Heavy-chain substitutions in an antibody Fv against an HTH arsR-type domain-containing protein

Target, an HTH arsR-type domain-containing protein: MNQRAEQVPLSGKPTNEVAALTAAACLFNGFSDRSRLAIVQHLLEGEHRVVDLTKHLGLAQSTVSRHLACLLDCGIVQVRAEGRASMYSLAHPEATLQLLAAAEQLLALTGDAVTLCTTYGTAKDAR

Starting Fv (chains H: and L:, each numbered sequentially): VH: QVQLVQSGAEVKKPGASVKVSCKAFGYRFVPIKIHWVRQAPGQGLEWVGWISLYRGKTNYAQKFQGRVTMTRDTSISTAYMELSRLRSDDTAVYYCARSRVLNSILSIWGQGTMVTVSS VL: DIQMTQSPSSVSASVGDRVTIACRASESISNKLNWYQQRPGKAPQLLIYAASSLQSGVPSRFSGSGSGTDFTLTINSLQPEDFATYYCQQDDSSPLTFGGGTKLEIK

The predicted pose of the binder on its target:
Amino acid sequence: MNQRAEQVPLSGKPTNEVAALTAAACLFNGFSDRSRLAIVQHLLEGEHRVVDLTKHLGLAQSTVSRHLACLLDCGIVQVRAEGRASMYSLAHPEATLQLLAAAEQLLALTGDAVTLCTTYGTAKDAR
Amino acid sequence: QVQLVQSGAEVKKPGASVKVSCKAFGYRFVPIKIHWVRQAPGQGLEWVGWISLYRGKTNYAQKFQGRVTMTRDTSISTAYMELSRLRSDDTAVYYCARSRVLNSILSIWGQGTMVTVSS
Amino acid sequence: DIQMTQSPSSVSASVGDRVTIACRASESISNKLNWYQQRPGKAPQLLIYAASSLQSGVPSRFSGSGSGTDFTLTINSLQPEDFATYYCQQDDSSPLTFGGGTKLEIK
């Protein structure tokens, strides 16, 4: 787990840093919503249908579907068909758990600063 | 950093129930399981079961099915284990221990709660 | 249920000795074997997880090896603070099961 092969740089031209930063921003945006974090918490404990998540979260089905679409687009979740149902799961549950654990550790270090972020406010997760 | 703090010792008569608490300090949003493990005087470790702190799902050792109930209160990050119809061989130290939801590696342990069952 | 058999049940050794404790599972548990140290009157503490991974803060004189059914915990250069009981535990399947323990006594 901790050993990584060194990636070979492409042909000497600069790495496409803009694309890499865009991908990272997309990934973090996938987690930057209270409802999406709650969905990830449930999916760490197994596969769910949309109806299961609506029941657990008390959210409208369209809202849950929109959040799942976001998580799917960012590569955080995957979906499989089971009969007429769509079964959602984490695409990379161990890595996702490790990322969330690192975030939890960072929050312990930053304290209250992140709850006062004026750029995002506190009321964006219901849209 | 992360700590588990348990309620104090209990003395009970046979047939009674006991409820032990385990408060998880440092818990935020990463899902964890709280396991309960007991140790009778001079004996080894025996797993009782676990509860998912966030979701409330439980898994009990068959030996305790019907006698044990595990609950939690997420607002105070606390798990509870209630053991009913106590008998003298339930006398033990009851530990809570934490794992991540995807494994059962007991990385953090509470200090233990002595439960004595005697007439 | 997966039964965990620890041996020996007790061992006496001197400071500086190398001690090996064995743990056998009744069926394959891949690498899902954890080791705990319990000092007298204290809660257990995690030493080794996933058969061979050393927990943060644990001295490097502790090591674990094995996979499948046969596992060992090794303590190199035994120190006075290593007087304790050691337990193995499998986390491959429910119910979680522990070995019977190995009491390490310092001569």

All structures, and all judgments of whether binding rose, fell or stayed level, were computed rather than measured.

Trial 1. When introduced into the starting Fv, R to S at position H:55 was predicted to improve binding. In CDR-H2, H:R55 had rested against target H42 and E45 and hydrogen-bonded to target H56. Serine exchanged these contacts for a hydrogen bond to E45, while H:R28 gained one to the backbone of target L107. A short polar side chain probably suited the space beside E45 better than a long, flexible one. The variant became the baseline.

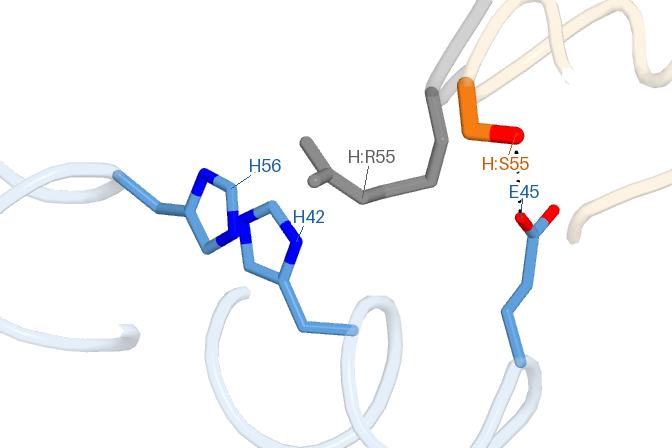
R to S at position H:55, with the old side chain in gray, the new one in orange and target H42, E45 and H56 in blue. In every panel, a dashed line is a polar contact in that particular model; the description keeps to bonds found in a majority of the models.

Trial 2. For Y to L at position H:54, the predicted effect on binding was favorable. The tyrosine had lain against target Q41 and H42, hydrogen-bonding to the latter. Leucine lost that bond but touched both residues and also target E45, suggesting that fit mattered more here than a hydroxyl. In CDR-H1, H:Y27 and H:F29 gained contact with target L107 and A103, respectively, while H:R28 released target E104 and L107. The substitution was carried forward.

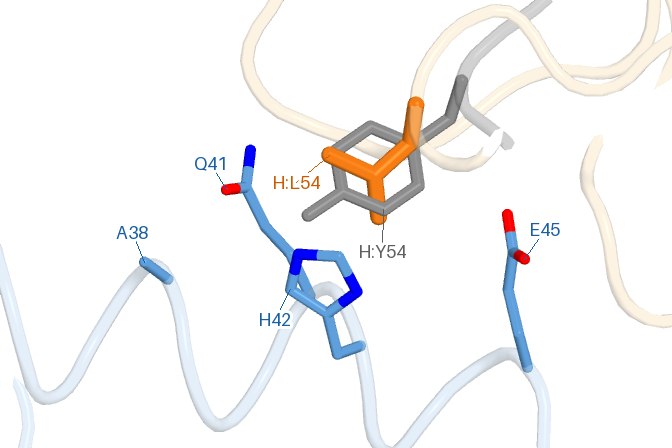
Y to L at position H:54, with target A38, Q41, H42 and E45.

Trial 3. On combining L to I at position H:54 with L to Y at position H:102, predicted binding went down sharply. H:I54 retained target Q41 and H42 but lost E45. In CDR-H3, H:L102 had touched target P93, E94 and L97, whereas tyrosine reached only L97. H:V101 lost target L44, and H:R100 left L97 for a salt bridge with target E104. Reduced nonpolar packing may have outweighed that new charge pair, although neither substitution could be blamed alone. The baseline was retained.

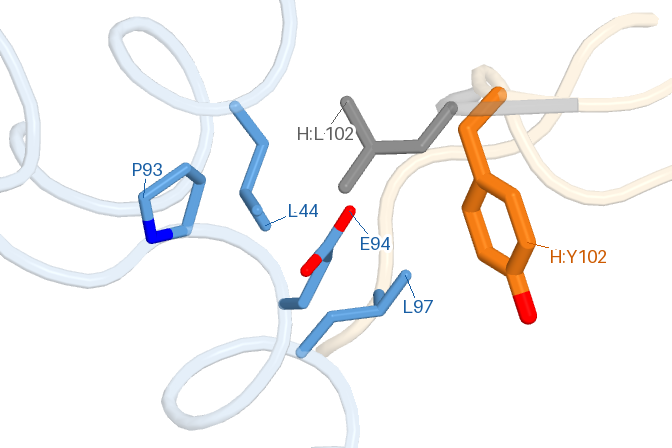
L to Y at position H:102, with target L44, P93, E94 and L97.

Trial 4. With V to Y introduced at position H:101, the modelled affinity held about steady. This CDR-H3 valine had contacted target L44 and E45, and tyrosine kept only E45. H:P31 also came against E45, while H:L102 lost target P93 and E94. The site appeared to accommodate a ring without profiting from it, and valine stayed in the baseline.

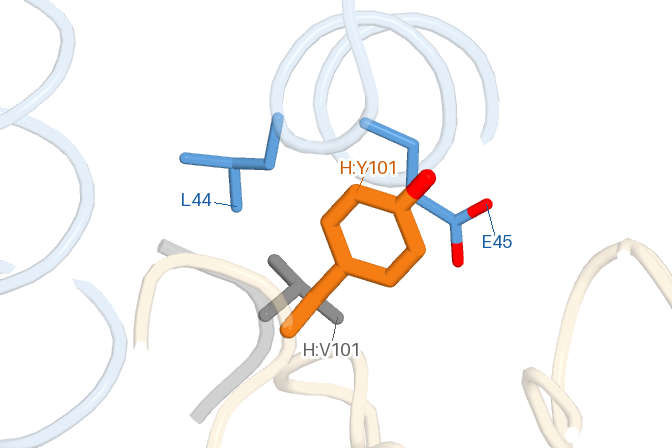
V to Y at position H:101, with target L44 and E45.

Trial 5. The result for Y to H at position H:27 was much poorer predicted binding. The tyrosine, in CDR-H1, had leaned on target L107. The variant could not be placed reliably on the target, so there were no new contacts from which to explain the drop. The baseline was unchanged.

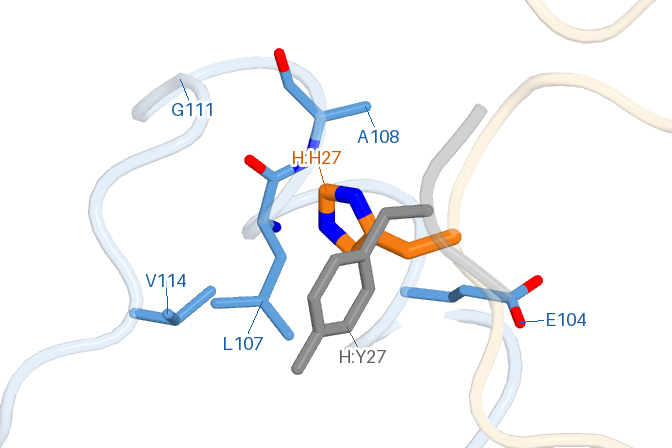
Y to H at position H:27, overlaid on the baseline pose, with target E104, L107, A108, G111 and V114.

Trial 6. Computation for L to I at position H:102 indicated essentially unaltered binding. Isoleucine kept target E94 and L97 and traded P93 for L44. Elsewhere, H:R28 regained target E104 and L107 as H:Y27 lost L107. An aliphatic side chain of equal size apparently served this largely nonpolar patch about as well. Leucine was retained.

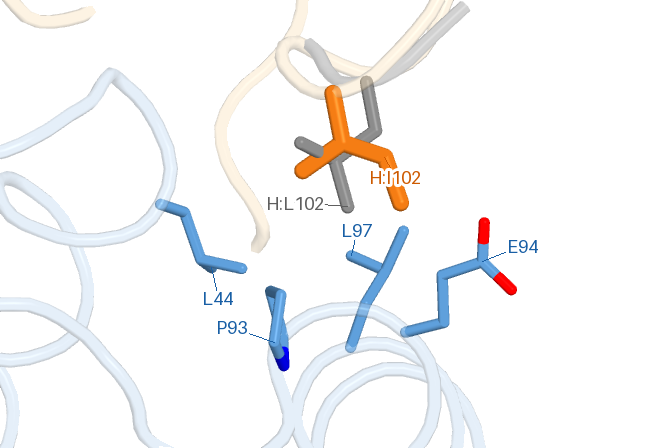
L to I at position H:102, with target L44, P93, E94 and L97.

Trial 7. When introduced into the baseline, L to F at position H:102 was predicted to impair binding severely. Phenylalanine kept target P93 and L97 and met L44 in place of E94. However, the Fv shifted on the target, and H:F29 and H:V30 lost their backbone hydrogen bonds to target E104. The rigid ring may have been too bulky to fit without displacing CDR-H1. It was not adopted.

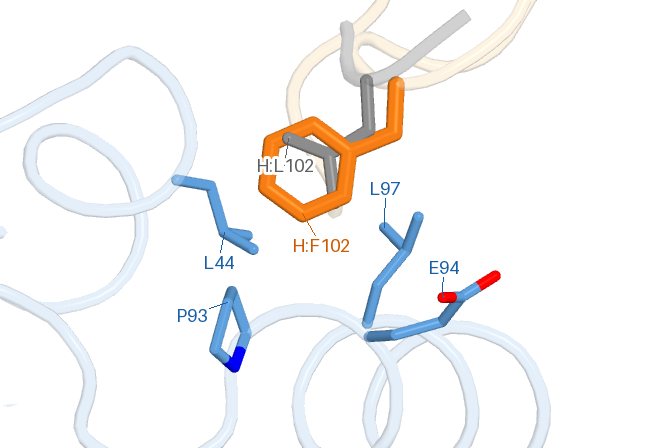
L to F at position H:102, with target L44, P93, E94 and L97.

Trial 8. For R to Y at position H:100, the computed verdict on binding was favorable. This CDR-H3 arginine had contacted only target L97. Tyrosine preserved that contact, extended to target A101 and hydrogen-bonded to target E104. Its ring plausibly covered more of the nonpolar helix face while presenting a hydroxyl to the glutamate. This variant became the baseline.

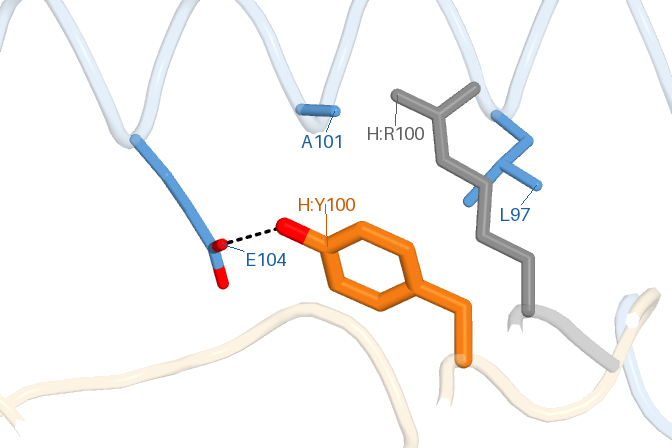
R to Y at position H:100, with target L97, A101 and E104.

Trial 9. After Y to R at position H:27, predicted binding stayed about where it was. In this baseline the tyrosine only grazed target T115, and arginine made similarly marginal contact with target E104, G111 and T115. Neither side chain seemed to contribute much, and the added charge formed no salt bridge. The substitution was not kept.

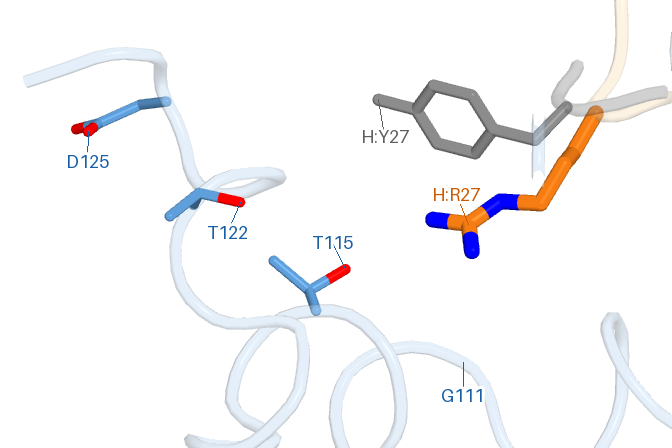
Y to R at position H:27, with target G111, T115, T122 and D125.

Trial 10. With L to G introduced at position H:102, the predicted affinity fell. Leucine had sat against target L44, P93 and L97 in this baseline, whereas glycine only brushed L44 and L97. Removing the side chain presumably left this hydrophobic patch poorly covered and may have loosened the loop. The baseline kept its leucine.

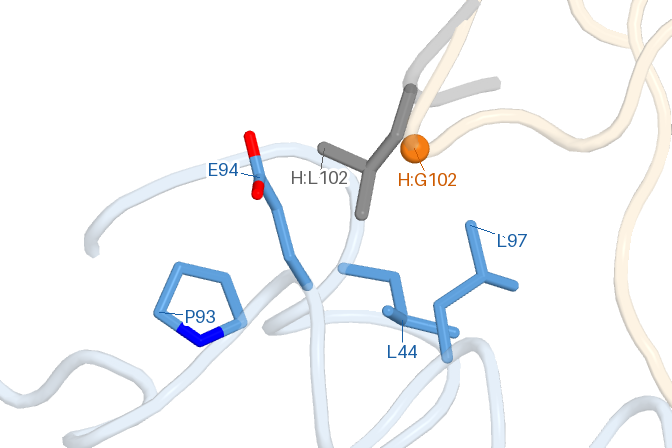
L to G at position H:102, with target L44, P93, E94 and L97.

Trial 11. The prediction for R to A at position H:28 was that binding was largely unaffected. The CDR-H1 arginine had lain along target E104, which alanine scarcely reached. Despite their opposite charges, the arginine and glutamate had formed no salt bridge, which may explain why truncation mattered little. The baseline stood.

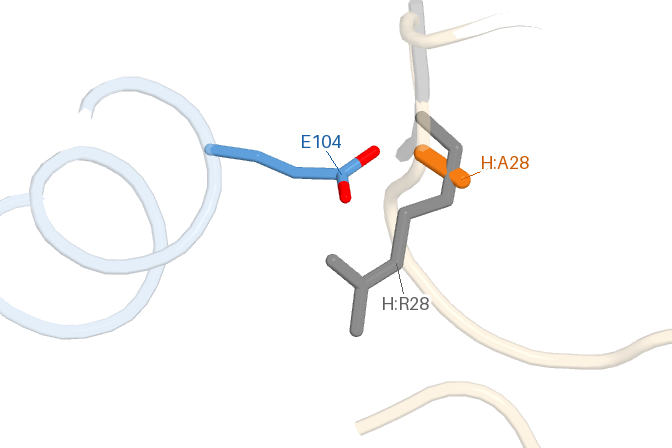
R to A at position H:28, with target E104.

Trial 12. Computation for V to I at position H:30 together with Y to L at position H:100 gave far weaker binding. H:I30 preserved the valine's contacts with target L100 and E104, including the backbone hydrogen bond, and added target L97 and A101. H:L100 kept L97 but lost the tyrosine's contact with A101 and its hydrogen bond to E104. Those losses, crowding by the isoleucine, or both could have been responsible. Neither substitution was carried forward.

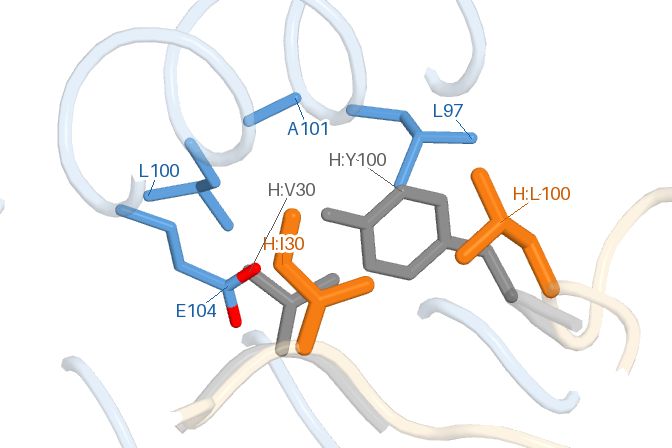
V to I at position H:30 and Y to L at position H:100, with target L97, L100, A101 and E104.

Trial 13. When introduced into the baseline, V to Y at position H:30 was predicted to impair binding greatly. Tyrosine spread beyond target L100 and E104 to L97 and A101 and formed a hydrogen bond to E104. However, the backbone hydrogen bonds to E104 from H:V30 and H:F29 were gone. The larger side chain probably pushed the CDR-H1 backbone off the helix, at a cost that wider contact did not repay. Valine was retained.

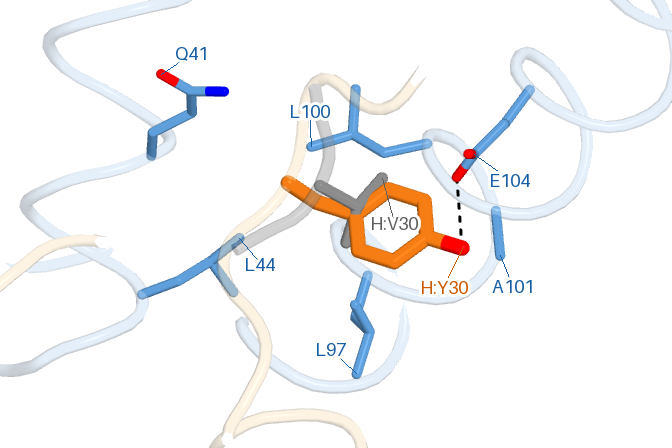
V to Y at position H:30, with target Q41, L44, L97, L100, A101 and E104.

Trial 14. For Y to H at position H:27 combined with S to R at position H:52, the predicted effect on binding was favorable. H:Y27 had only skimmed target T115, and histidine made no persistent contact. In CDR-H2, H:S52 had hydrogen-bonded to target E45; arginine lay against that residue and bonded to its backbone, and H:L54 regained contact with it. Closer engagement of E45 was a plausible cause, but the arginine was not tested alone. The contacts did not explain why H:H27 fared so differently in trial 5. Both substitutions entered the baseline.

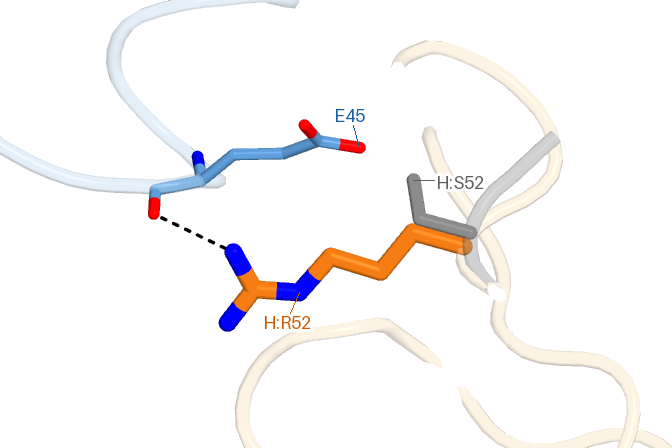
S to R at position H:52, with target E45.

Trial 15. After S to H at position H:55, predicted binding went down. Histidine gave up the serine's hydrogen bond to target E45, resting against it and bonding to target H42 instead. H:V101 lost E45, although H:R52 gained a salt bridge with it and H:Y100 recovered a hydrogen bond to target E104. With both gains and losses, the contacts gave no clear explanation, but the result agreed with the preference for a small side chain suggested by trial 1. Serine was retained.

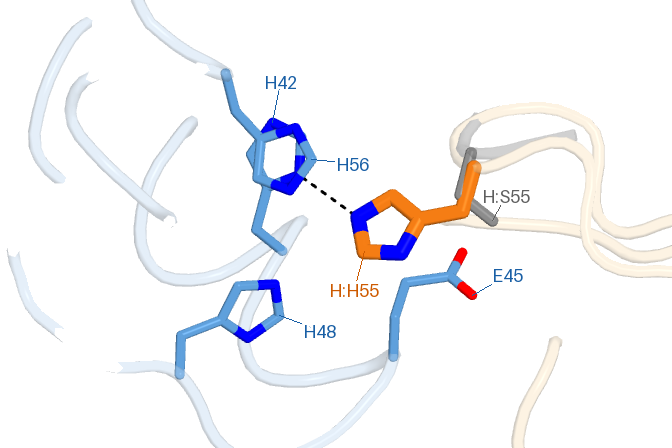
S to H at position H:55, with target H42, E45, H48 and H56.

The best design came from trial 14. It carried H:H27, H:R52, H:L54, H:S55 and H:Y100, had a confidently modelled interface and was predicted to bind far better than the starting Fv.

Final Fv: VH: QVQLVQSGAEVKKPGASVKVSCKAFGHRFVPIKIHWVRQAPGQGLEWVGWIRLLSGKTNYAQKFQGRVTMTRDTSISTAYMELSRLRSDDTAVYYCARSYVLNSILSIWGQGTMVTVSS VL: DIQMTQSPSSVSASVGDRVTIACRASESISNKLNWYQQRPGKAPQLLIYAASSLQSGVPSRFSGSGSGTDFTLTINSLQPEDFATYYCQQDDSSPLTFGGGTKLEIK

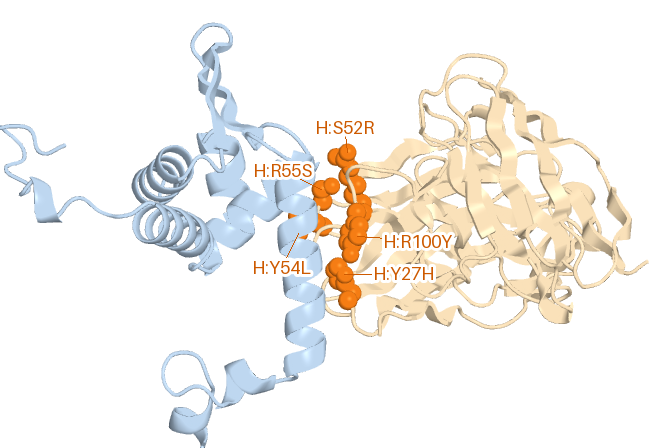
The final complex, with the target in pale blue, the binder in pale orange and side chains that differ from the start as orange spheres.

Overall, the predictions favored a binder whose heavy-chain loops covered two helical stretches of the target, Q41 to E45 and P93 to A108. In CDR-H1, H:F29 and the compact H:V30 covered target L100 and made backbone hydrogen bonds to target E104, while H:P31 met target Q41 and L44; H:F29 and H:P31 were never varied. Around target E45, the favored set was leucine at H:54, a small hydrogen-bonding residue at H:55 and, less certainly, arginine at H:52. Around target L97, the predictions favored tyrosine at H:100, although its bond to E104 came and went, and a medium aliphatic residue, leucine or isoleucine, at H:102. Positions H:28 and H:101 tolerated the substitutions tried, whereas H:27 depended on context. The changes to avoid were aromatic bulk at H:30 or H:102, glycine at H:102, histidine at H:55, and added contact that came at the expense of the CDR-H1 backbone bonds to target E104.